The target is small ribosomal subunit protein bS6 from Nitrospirota.

Target sequence: MNFYETAVILNPNSSENEMKSAIDKISSLITSNGGEILKIDNWGKRKLSYELNKQKYGLYIFFLFRSPAGTIRKIEDYFKVYDIVVKFLVIRLSKPQIATIPKNLFGDAPVNPDDINKVKEG

Starting nanobody, numbered sequentially: QVQLVETGGGLVQAGGSLRLSCATSGFNEVIYYAGWYRQAPGKERELVASIEGLVRIKYADSVKGRFTISRDNAKNTISLEMNSLKPDDTAVYYCNIRLLERPRENNWGQGTQVTVSS

Folding the sequences together gives this model.
């Protein structure tokens, strides 16, 4: 089992339904192939600091999950052919990085809301 | 080019509070790592607080419970709220970021002085 963070950048003109469908499909690929999703963070439409190839915005979705290495290949293959996906990055976490994952994400005691609000406030 | 500008430093009495802000610009990527570091005279630069990835936050033991790191993704700013300040917190504070697609490239600001009088 490896731990990953994946950034998926979707077409900025995607509807809320299209974005939700993409999240659900990616989630199903992970869980159907022996993985477990720890956190999904939808950053929504974000303005880039400057224009890149006719794009001024992107829809940013981040996934934190663990899975067998084979699952990553399936996700990457899916991203290559899924028209709504503009760009994606997969980061395999090192042991020091894994140690900083909040312990409550492993399905246990609830996280202190104050700590989450301070981290997520934006 | 990536630009970082720290603001919010100054002189404060012990027990006081300050809020540092790091304005970032000049890039079209997402910040994957953001950290606040400090360097006191004659000492090495040390990590104060960091945010990496989605939810992975780290604090130096000396600041836990007193300092809070946060980021505003809409404004591309990273903040450090500093409460219950002590003279030992006196240092130049630096913002550091690494971009999602360039994870080994450290980008530093020029720093802001924080001085805590007893």
């Amino acid at each position: 089992m490896n731990f990953y963070e994946t950034a998926v950048i979707l077409n900025p003109n995607s509807s809320e339904n299209e974005m939700k469908s993409a999240i659900d499909k990616i989630s199903s690929l992970i869980t159907s192939n022996g993985g477990e999703i720890l956190k999904i963070d939808n950053w929504g439409k974000r303005k880039l600091s400057y224009e890149l190839n006719k794009q001024k915005y992107g829809l940013y979705i981040f996934f934190l999950f663990r899975s067998p290495a084979g699952t990553i290949r399936k996700i990457e293959d899916y991203f290559k052919v899924y028209d709504i996906v503009v760009k994606f990055l997969v980061i395999r976490l090192s042991k020091p990085q894994i140690a900083t994952i909040p312990k409550n994400l492993f399905g246990d005691a609830p996280v202190n809301p104050d700590d989450i609000n301070k981290v997520k406030e934006g | 080019q990536v630009q970082l500008v720290e603001t919010g430093g100054g002189l404060v009495q012990a027990g006081g509070s300050l809020r540092l802000s790091c304005a970032t610009s000049g890039f079209n990527e997402v910040i994957y790592y953001a950290g606040w570091y400090r360097q006191a005279p004659g000492k090495e630069r040390e990590l104060v607080a960091s945010i990496e990835g989605l939810v992975r936050i780290k604090y130096a033991d000396s600041v836990k419970g007193r300092f809070t790191i946060s980021r505003d993704n809409a404004k591309n700013t990273i903040s450090l709220e500093m409460n219950s300040l002590k003279p030992d917190d006196t240092a130049v504070y630096y913002c550091n970021i690494r971009l999602l697609e360039r994870p080994r490239e450290n980008n530093w600001g020029q720093g802001t002085q924080v001085t805590v009088s007893s």

Every structure and binding outcome here comes from computation, not experiment.

## Tyr32→Phe

In the starting binder, our first template, CDR1's Tyr32 hydrogen-bonds to target Glu5 and packs against it and Ile91. How would you characterise the impact of Tyr32→Phe on the bound state?

The bound state is predicted to be destabilised, so the template stands. The variant cannot be placed reliably on the target. Phenylalanine lacks only the hydroxyl, which suggests that the bond to Glu5 matters.

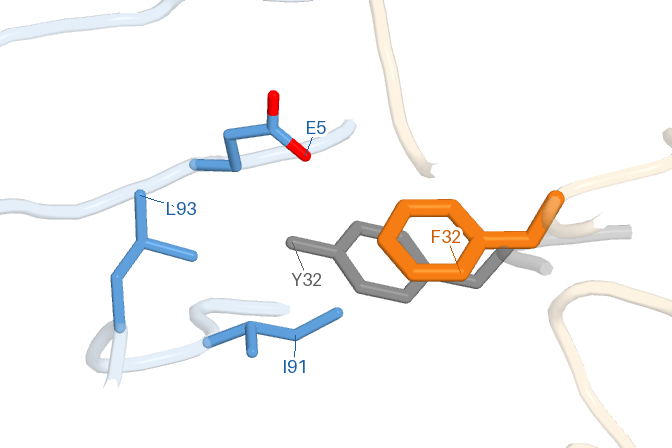
Tyr32→Phe beside target Glu5, Ile91 and Leu93, with the old side chain gray, the new one orange and target residues blue. In every panel, a dashed line is a polar contact in that particular model; some don't hold up in repeat predictions, and the text doesn't count them.

## Val55→Ser

Val55, in the binder's CDR2, rests against target Lys39 and Pro102. Is binding lower or higher after Val55→Ser?

Higher, by prediction, and this variant becomes the template. Ser55 hydrogen-bonds to Lys39, while binder Leu54 and Arg56 gain packing against target Glu5. A small polar residue may suit the lysine and let the loop settle closer.

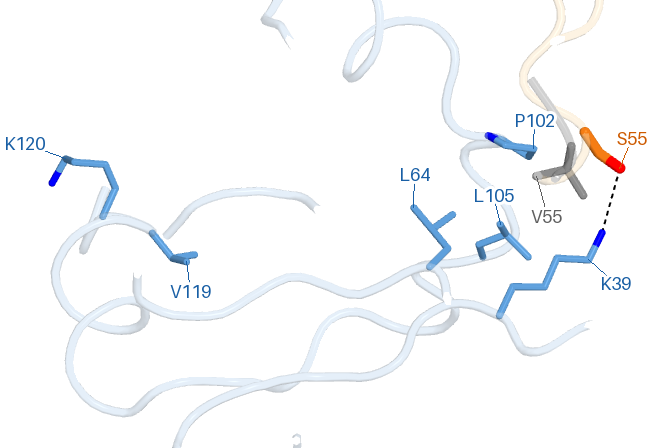
Val55→Ser with target Lys39, Leu64 and Pro102.

## Leu100→Asp

The template's CDR3 lays Leu100 against target Tyr60, Phe62 and Leu89. Would you expect Leu100→Asp to help the binder engage?

No, it should hinder engagement greatly, and leucine stays. The binder shifts, Asp100 lies against target Ser49, and binder Tyr32 loses its bond to Glu5. A carboxylate is probably a poor match for the hydrophobic patch that leucine covers.

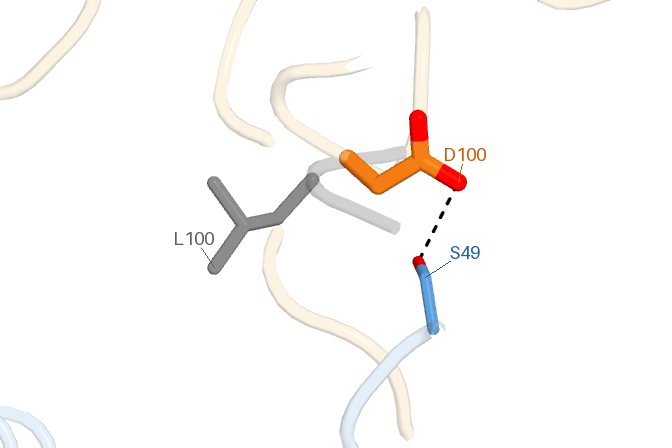
Leu100→Asp near target Ser49, with the old binder overlaid on the new pose.

## Gly53→Pro

Gly53 in the binder's CDR2 only grazes target Glu5 and Trp43. Does Gly53→Pro impair binding?

Yes, predicted binding is impaired, and the template is unchanged. Pro53 packs against target Glu5, Trp43 and Phe62, but binder Leu54 loses its backbone hydrogen bond to Glu5. The added bulk seems to displace more useful contacts than it supplies.

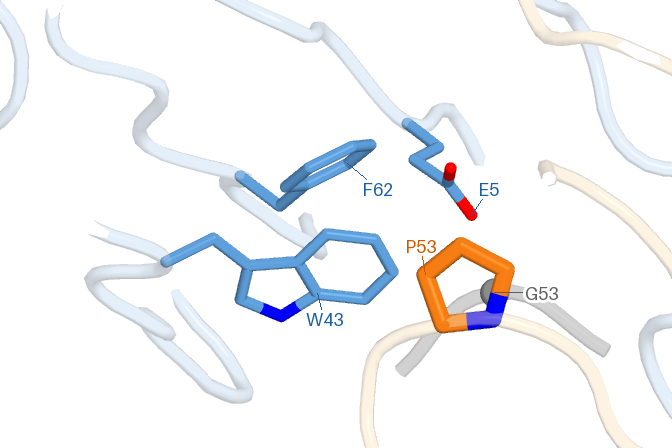
Gly53→Pro with target Glu5, Trp43 and Phe62.

## Ser55→Ile

Binder Ser55 hydrogen-bonds to target Lys39. Following Ser55→Ile, how does the variant compare with the template?

It is predicted to bind far worse, so serine remains. Ile55 touches target Lys39, Pro102 and Leu105, while binder Leu54 loses its packing on Glu5 and Phe63. Like valine, this branched hydrophobic residue may keep its neighbour from seating fully.

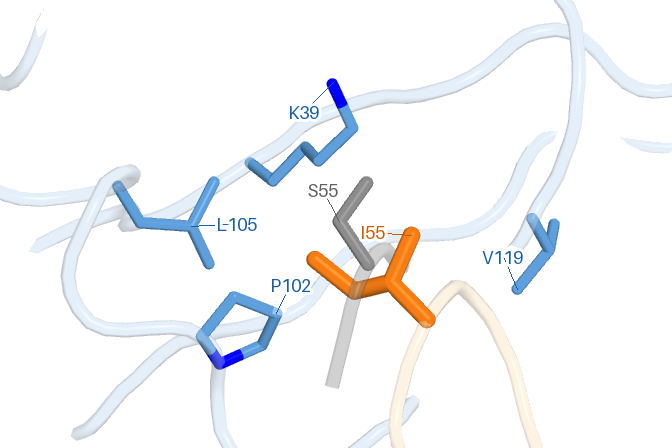
Ser55→Ile with target Lys39, Pro102 and Leu105.

## Glu101→Thr

The binder's Glu101, in CDR3, forms a salt bridge with target Lys87, hydrogen-bonds to Ser49 and touches Leu89. What does Glu101→Thr do to the bound state?

It strongly destabilises the modelled complex and is dropped. Thr101 merely brushes Ser49. Short and uncharged, threonine presumably lacks both the reach and the attraction needed to pair with Lys87.

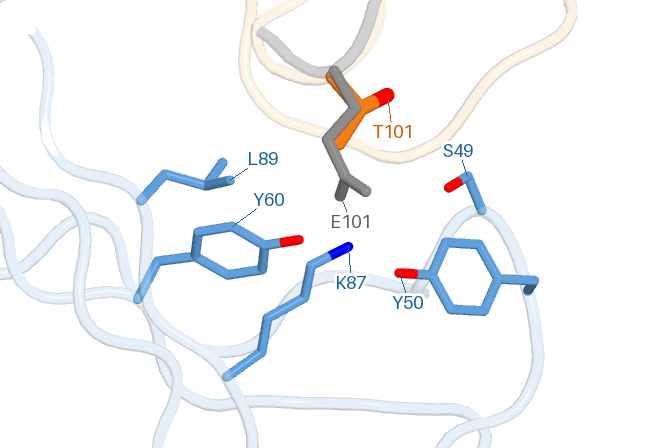
Glu101→Thr with target Ser49, Lys87 and Leu89.

## Gly53→Ala

The template's Gly53 makes only faint contact with target Glu5 and Trp43. Is binding lower or higher after Gly53→Ala?

Much lower, by prediction, so glycine is kept. Ala53 meets target Phe62, the binder moves, and its Leu54 again loses the backbone bond to Glu5. Taken with proline, this suggests that the loop needs glycine's small size or backbone freedom.

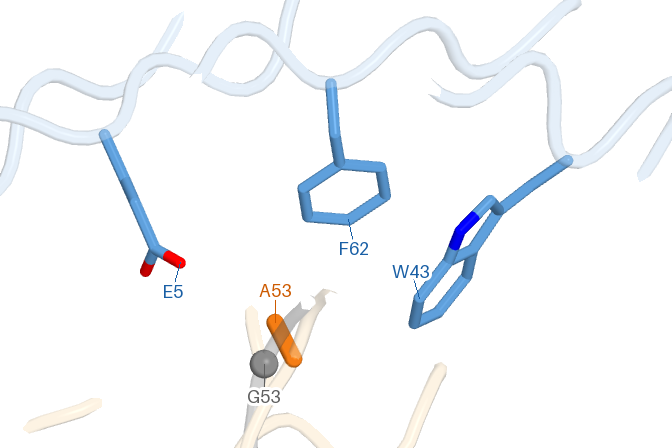
Gly53→Ala with target Glu5, Trp43 and Phe62.

## Tyr32→His

In the template, Tyr32 bonds to target Glu5 and leans on Phe62 and Ile91. Would you expect Tyr32→His to help engagement?

No, it should hinder it severely, and tyrosine stays. No dependable bound arrangement emerges. Histidine can donate a hydrogen bond, but may be too short to reach Glu5 while covering the hydrophobic residues.

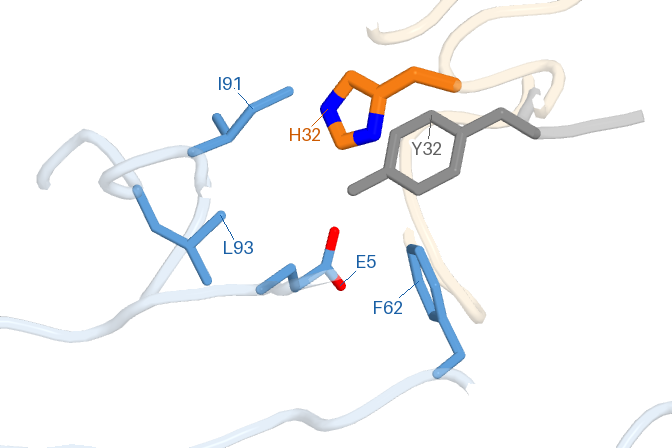
Tyr32→His with target Glu5, Phe62 and Ile91.

## Tyr32→Trp

The same binder tyrosine joins a hydrogen bond to target Glu5 with packing on Phe62 and Ile91. Does Tyr32→Trp impair binding?

Yes, predicted binding is heavily impaired, and the template stands. Trp32 packs against these residues but makes no hydrogen bond, and the binder is repositioned. Aromatic character alone seems insufficient without tyrosine's shape and well-placed hydroxyl.

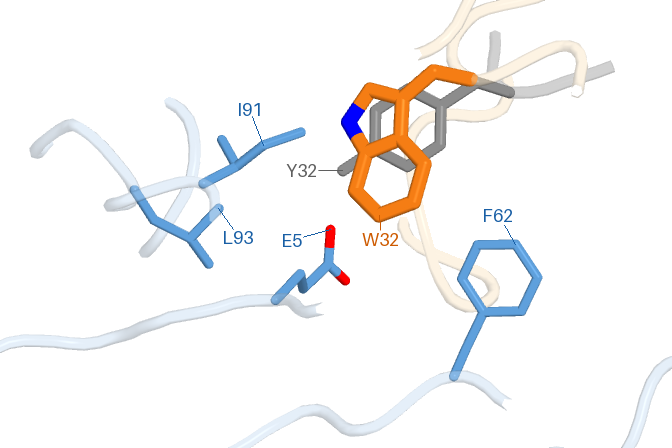
Tyr32→Trp with target Glu5, Phe62 and Ile91.

## Leu54→Thr

Binder Leu54 bonds through its backbone to target Glu5 and packs against Glu5, Lys39, Asp41, Trp43, Phe62, Phe63 and Leu64. Following Leu54→Thr, how does the variant compare with the template?

It is predicted to bind comparably and is not adopted. Thr54 keeps the backbone bond and adds another to Glu5, but packs only on Glu5 and Phe62. Binder Ser55 also lets go of Lys39. The new polar contact may offset these losses.

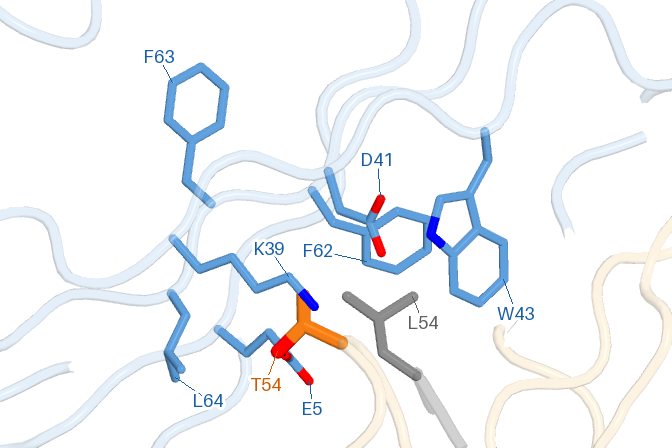
Leu54→Thr with target Glu5, Lys39, Trp43 and Phe62.

## Glu52→Arg

Glu52 in the binder's CDR2 hydrogen-bonds to target Gln97. How would you characterise the impact of Glu52→Arg on the bound state?

The bound state is predicted to be greatly destabilised, so glutamate remains. With no trustworthy placement for the variant, contacts cannot supply the reason. A longer, positive side chain might crowd the site or repel binder Arg56.

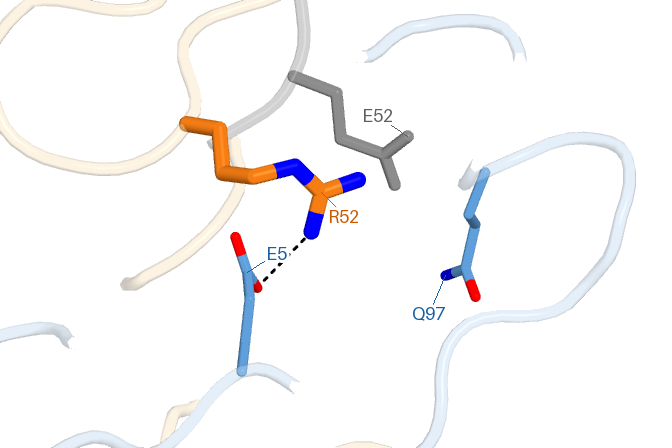
Glu52→Arg with target Glu5 and Gln97.

## Leu54→Met

The template's Leu54 spreads across the target's strands, from Glu5 to Lys39, Trp43 and Phe62. Is binding lower or higher after Leu54→Met?

Predicted binding is higher, making this variant the template. Met54 retains the backbone bond to Glu5 and most of the packing, exchanging target Trp43 for Ile40. Its flexible chain may follow the surface better. Binder Asn28 and Glu101 gain bonds to target Lys47 and Tyr60, respectively. Ser55 loses its bond to Lys39, so serine's value probably goes beyond that bond.

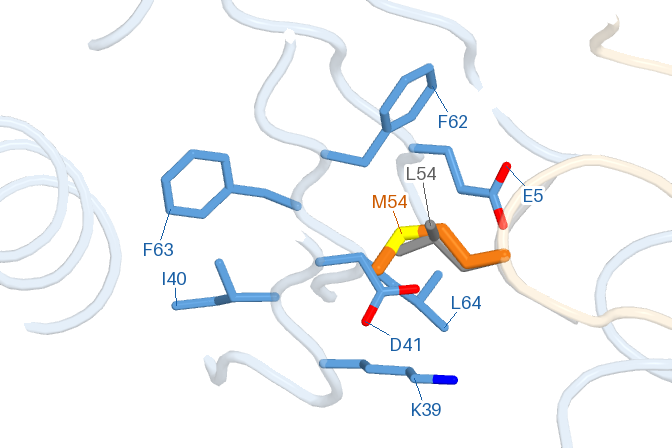
Leu54→Met with target Glu5, Lys39, Ile40 and Phe62.

## Leu100→Tyr

Binder Leu100 now sits against target Tyr60 and Phe62. Would you expect Leu100→Tyr to help the binder engage?

No, engagement should suffer badly, and leucine is retained. Tyr100 lies on target Leu89 and Ile91 instead, and the binder shifts, rearranging CDR1's contacts. Together with aspartate, this points to a site that prefers a moderately sized nonpolar side chain.

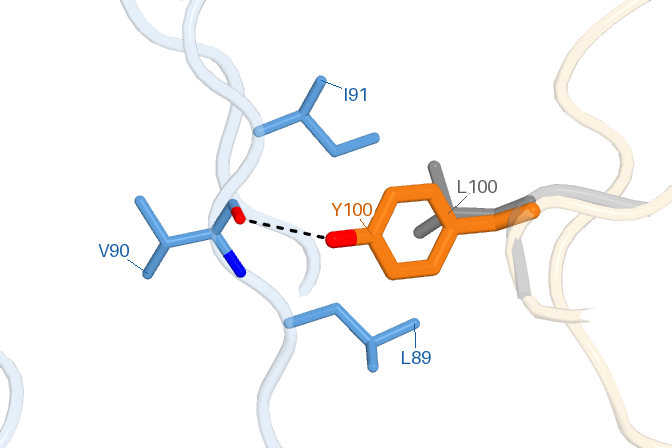
Leu100→Tyr with target Leu89, Val90 and Ile91, the old binder overlaid on the new pose.

## Arg56→Gln

Arg56, in the binder's CDR2, forms a salt bridge with target Glu5 and lies along Leu93, Thr100 and Ile101. Does Arg56→Gln impair binding?

Yes, by a wide margin in the prediction, so arginine stays. Gln56 hydrogen-bonds to target Glu5 and Gln97 and still touches Leu93, but leaves Thr100 and Ile101. Neutral hydrogen bonds apparently cannot make up for arginine's charge and length.

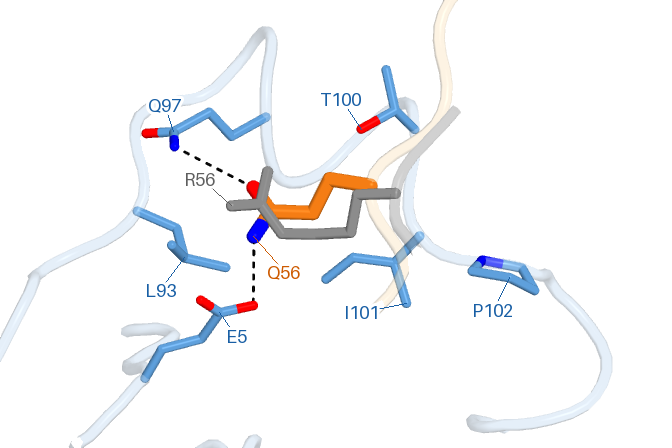
Arg56→Gln with target Glu5, Leu93, Gln97, Thr100 and Ile101.

## Val30→Met

The binder's Val30, in CDR1, nestles among target Trp43, Arg46, Tyr60 and Phe62. Following Val30→Met, how does the variant compare with the template?

It is predicted to bind worse and is set aside. Met30 keeps that packing except on Phe62, while binder Asn28 and Glu101 lose their bonds to Lys47 and Tyr60. Compact valine probably fits without nudging the surrounding loops.

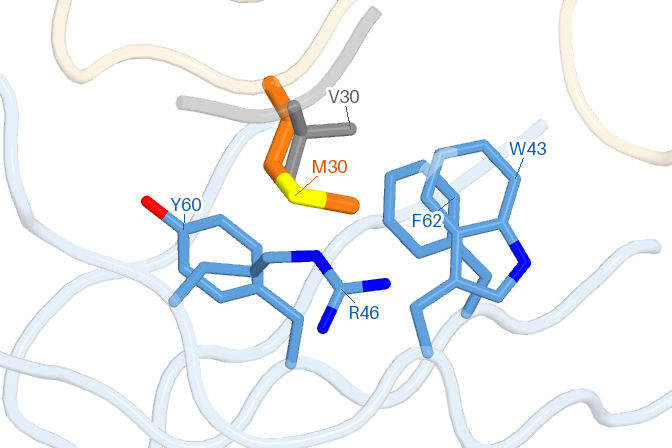
Val30→Met with target Trp43, Arg46, Tyr60 and Phe62.

## Glu29→Ser

Glu29 in the binder's CDR1 rests against target Ser49. What does Glu29→Ser do to the bound state?

It stabilises the modelled complex and is carried forward. Ser29 hydrogen-bonds to target Tyr60 and, through its backbone, to Arg46 and the backbone of Lys47. Binder Asn28 trades its Lys47 bond for one to the Leu48 backbone, and Glu101 leaves Ser49. The smaller side chain likely lets CDR1 lie closer to the target.

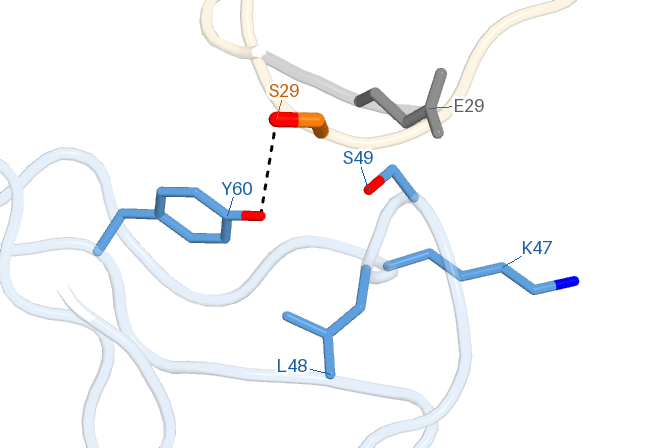
Glu29→Ser with target Lys47, Leu48, Ser49 and Tyr60.

## What does this target want from a binder?

The best design combines Glu29→Ser/Leu54→Met/Val55→Ser. It is predicted to bind far better than the starting nanobody, with a confidently modelled interface.

Final sequence: QVQLVETGGGLVQAGGSLRLSCATSGFNSVIYYAGWYRQAPGKERELVASIEGMSRIKYADSVKGRFTISRDNAKNTISLEMNSLKPDDTAVYYCNIRLLERPRENNWGQGTQVTVSS

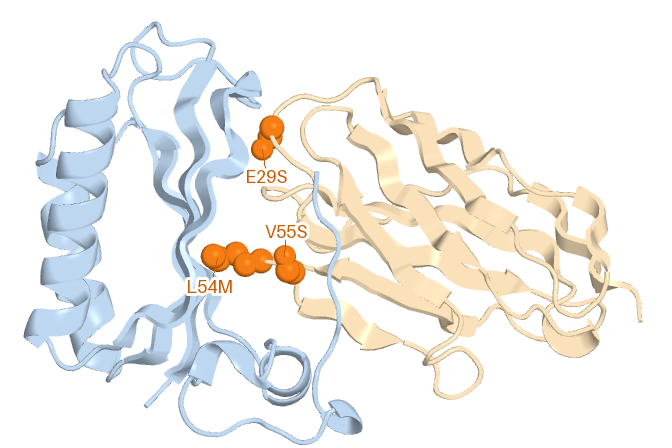
The final complex, with the target pale blue, the binder pale orange and the side chains that differ from the start as orange spheres.

The predictions favor surrounding target Glu5 with the binder's Tyr32 hydroxyl, Arg56 charge and position 54 backbone, with glycine at 53 apparently enabling that backbone bond. On the target's hydrophobic surface around Tyr60 and Phe62, they favor compact Val30, medium-sized Leu100 and flexible Met54, although threonine at 54 does about as well as leucine. They also favor small, polar serines at binder positions 29 and 55, and glutamates at 52 and 101 facing target Gln97 and Lys87.

They argue against other aromatic rings at binder position 32, added bulk at 30 or 53, branched hydrophobic residues at 55, and an acid or large ring at 100. Reversing the charge at 52, or giving it up at 56 or 101, is also predicted to be costly.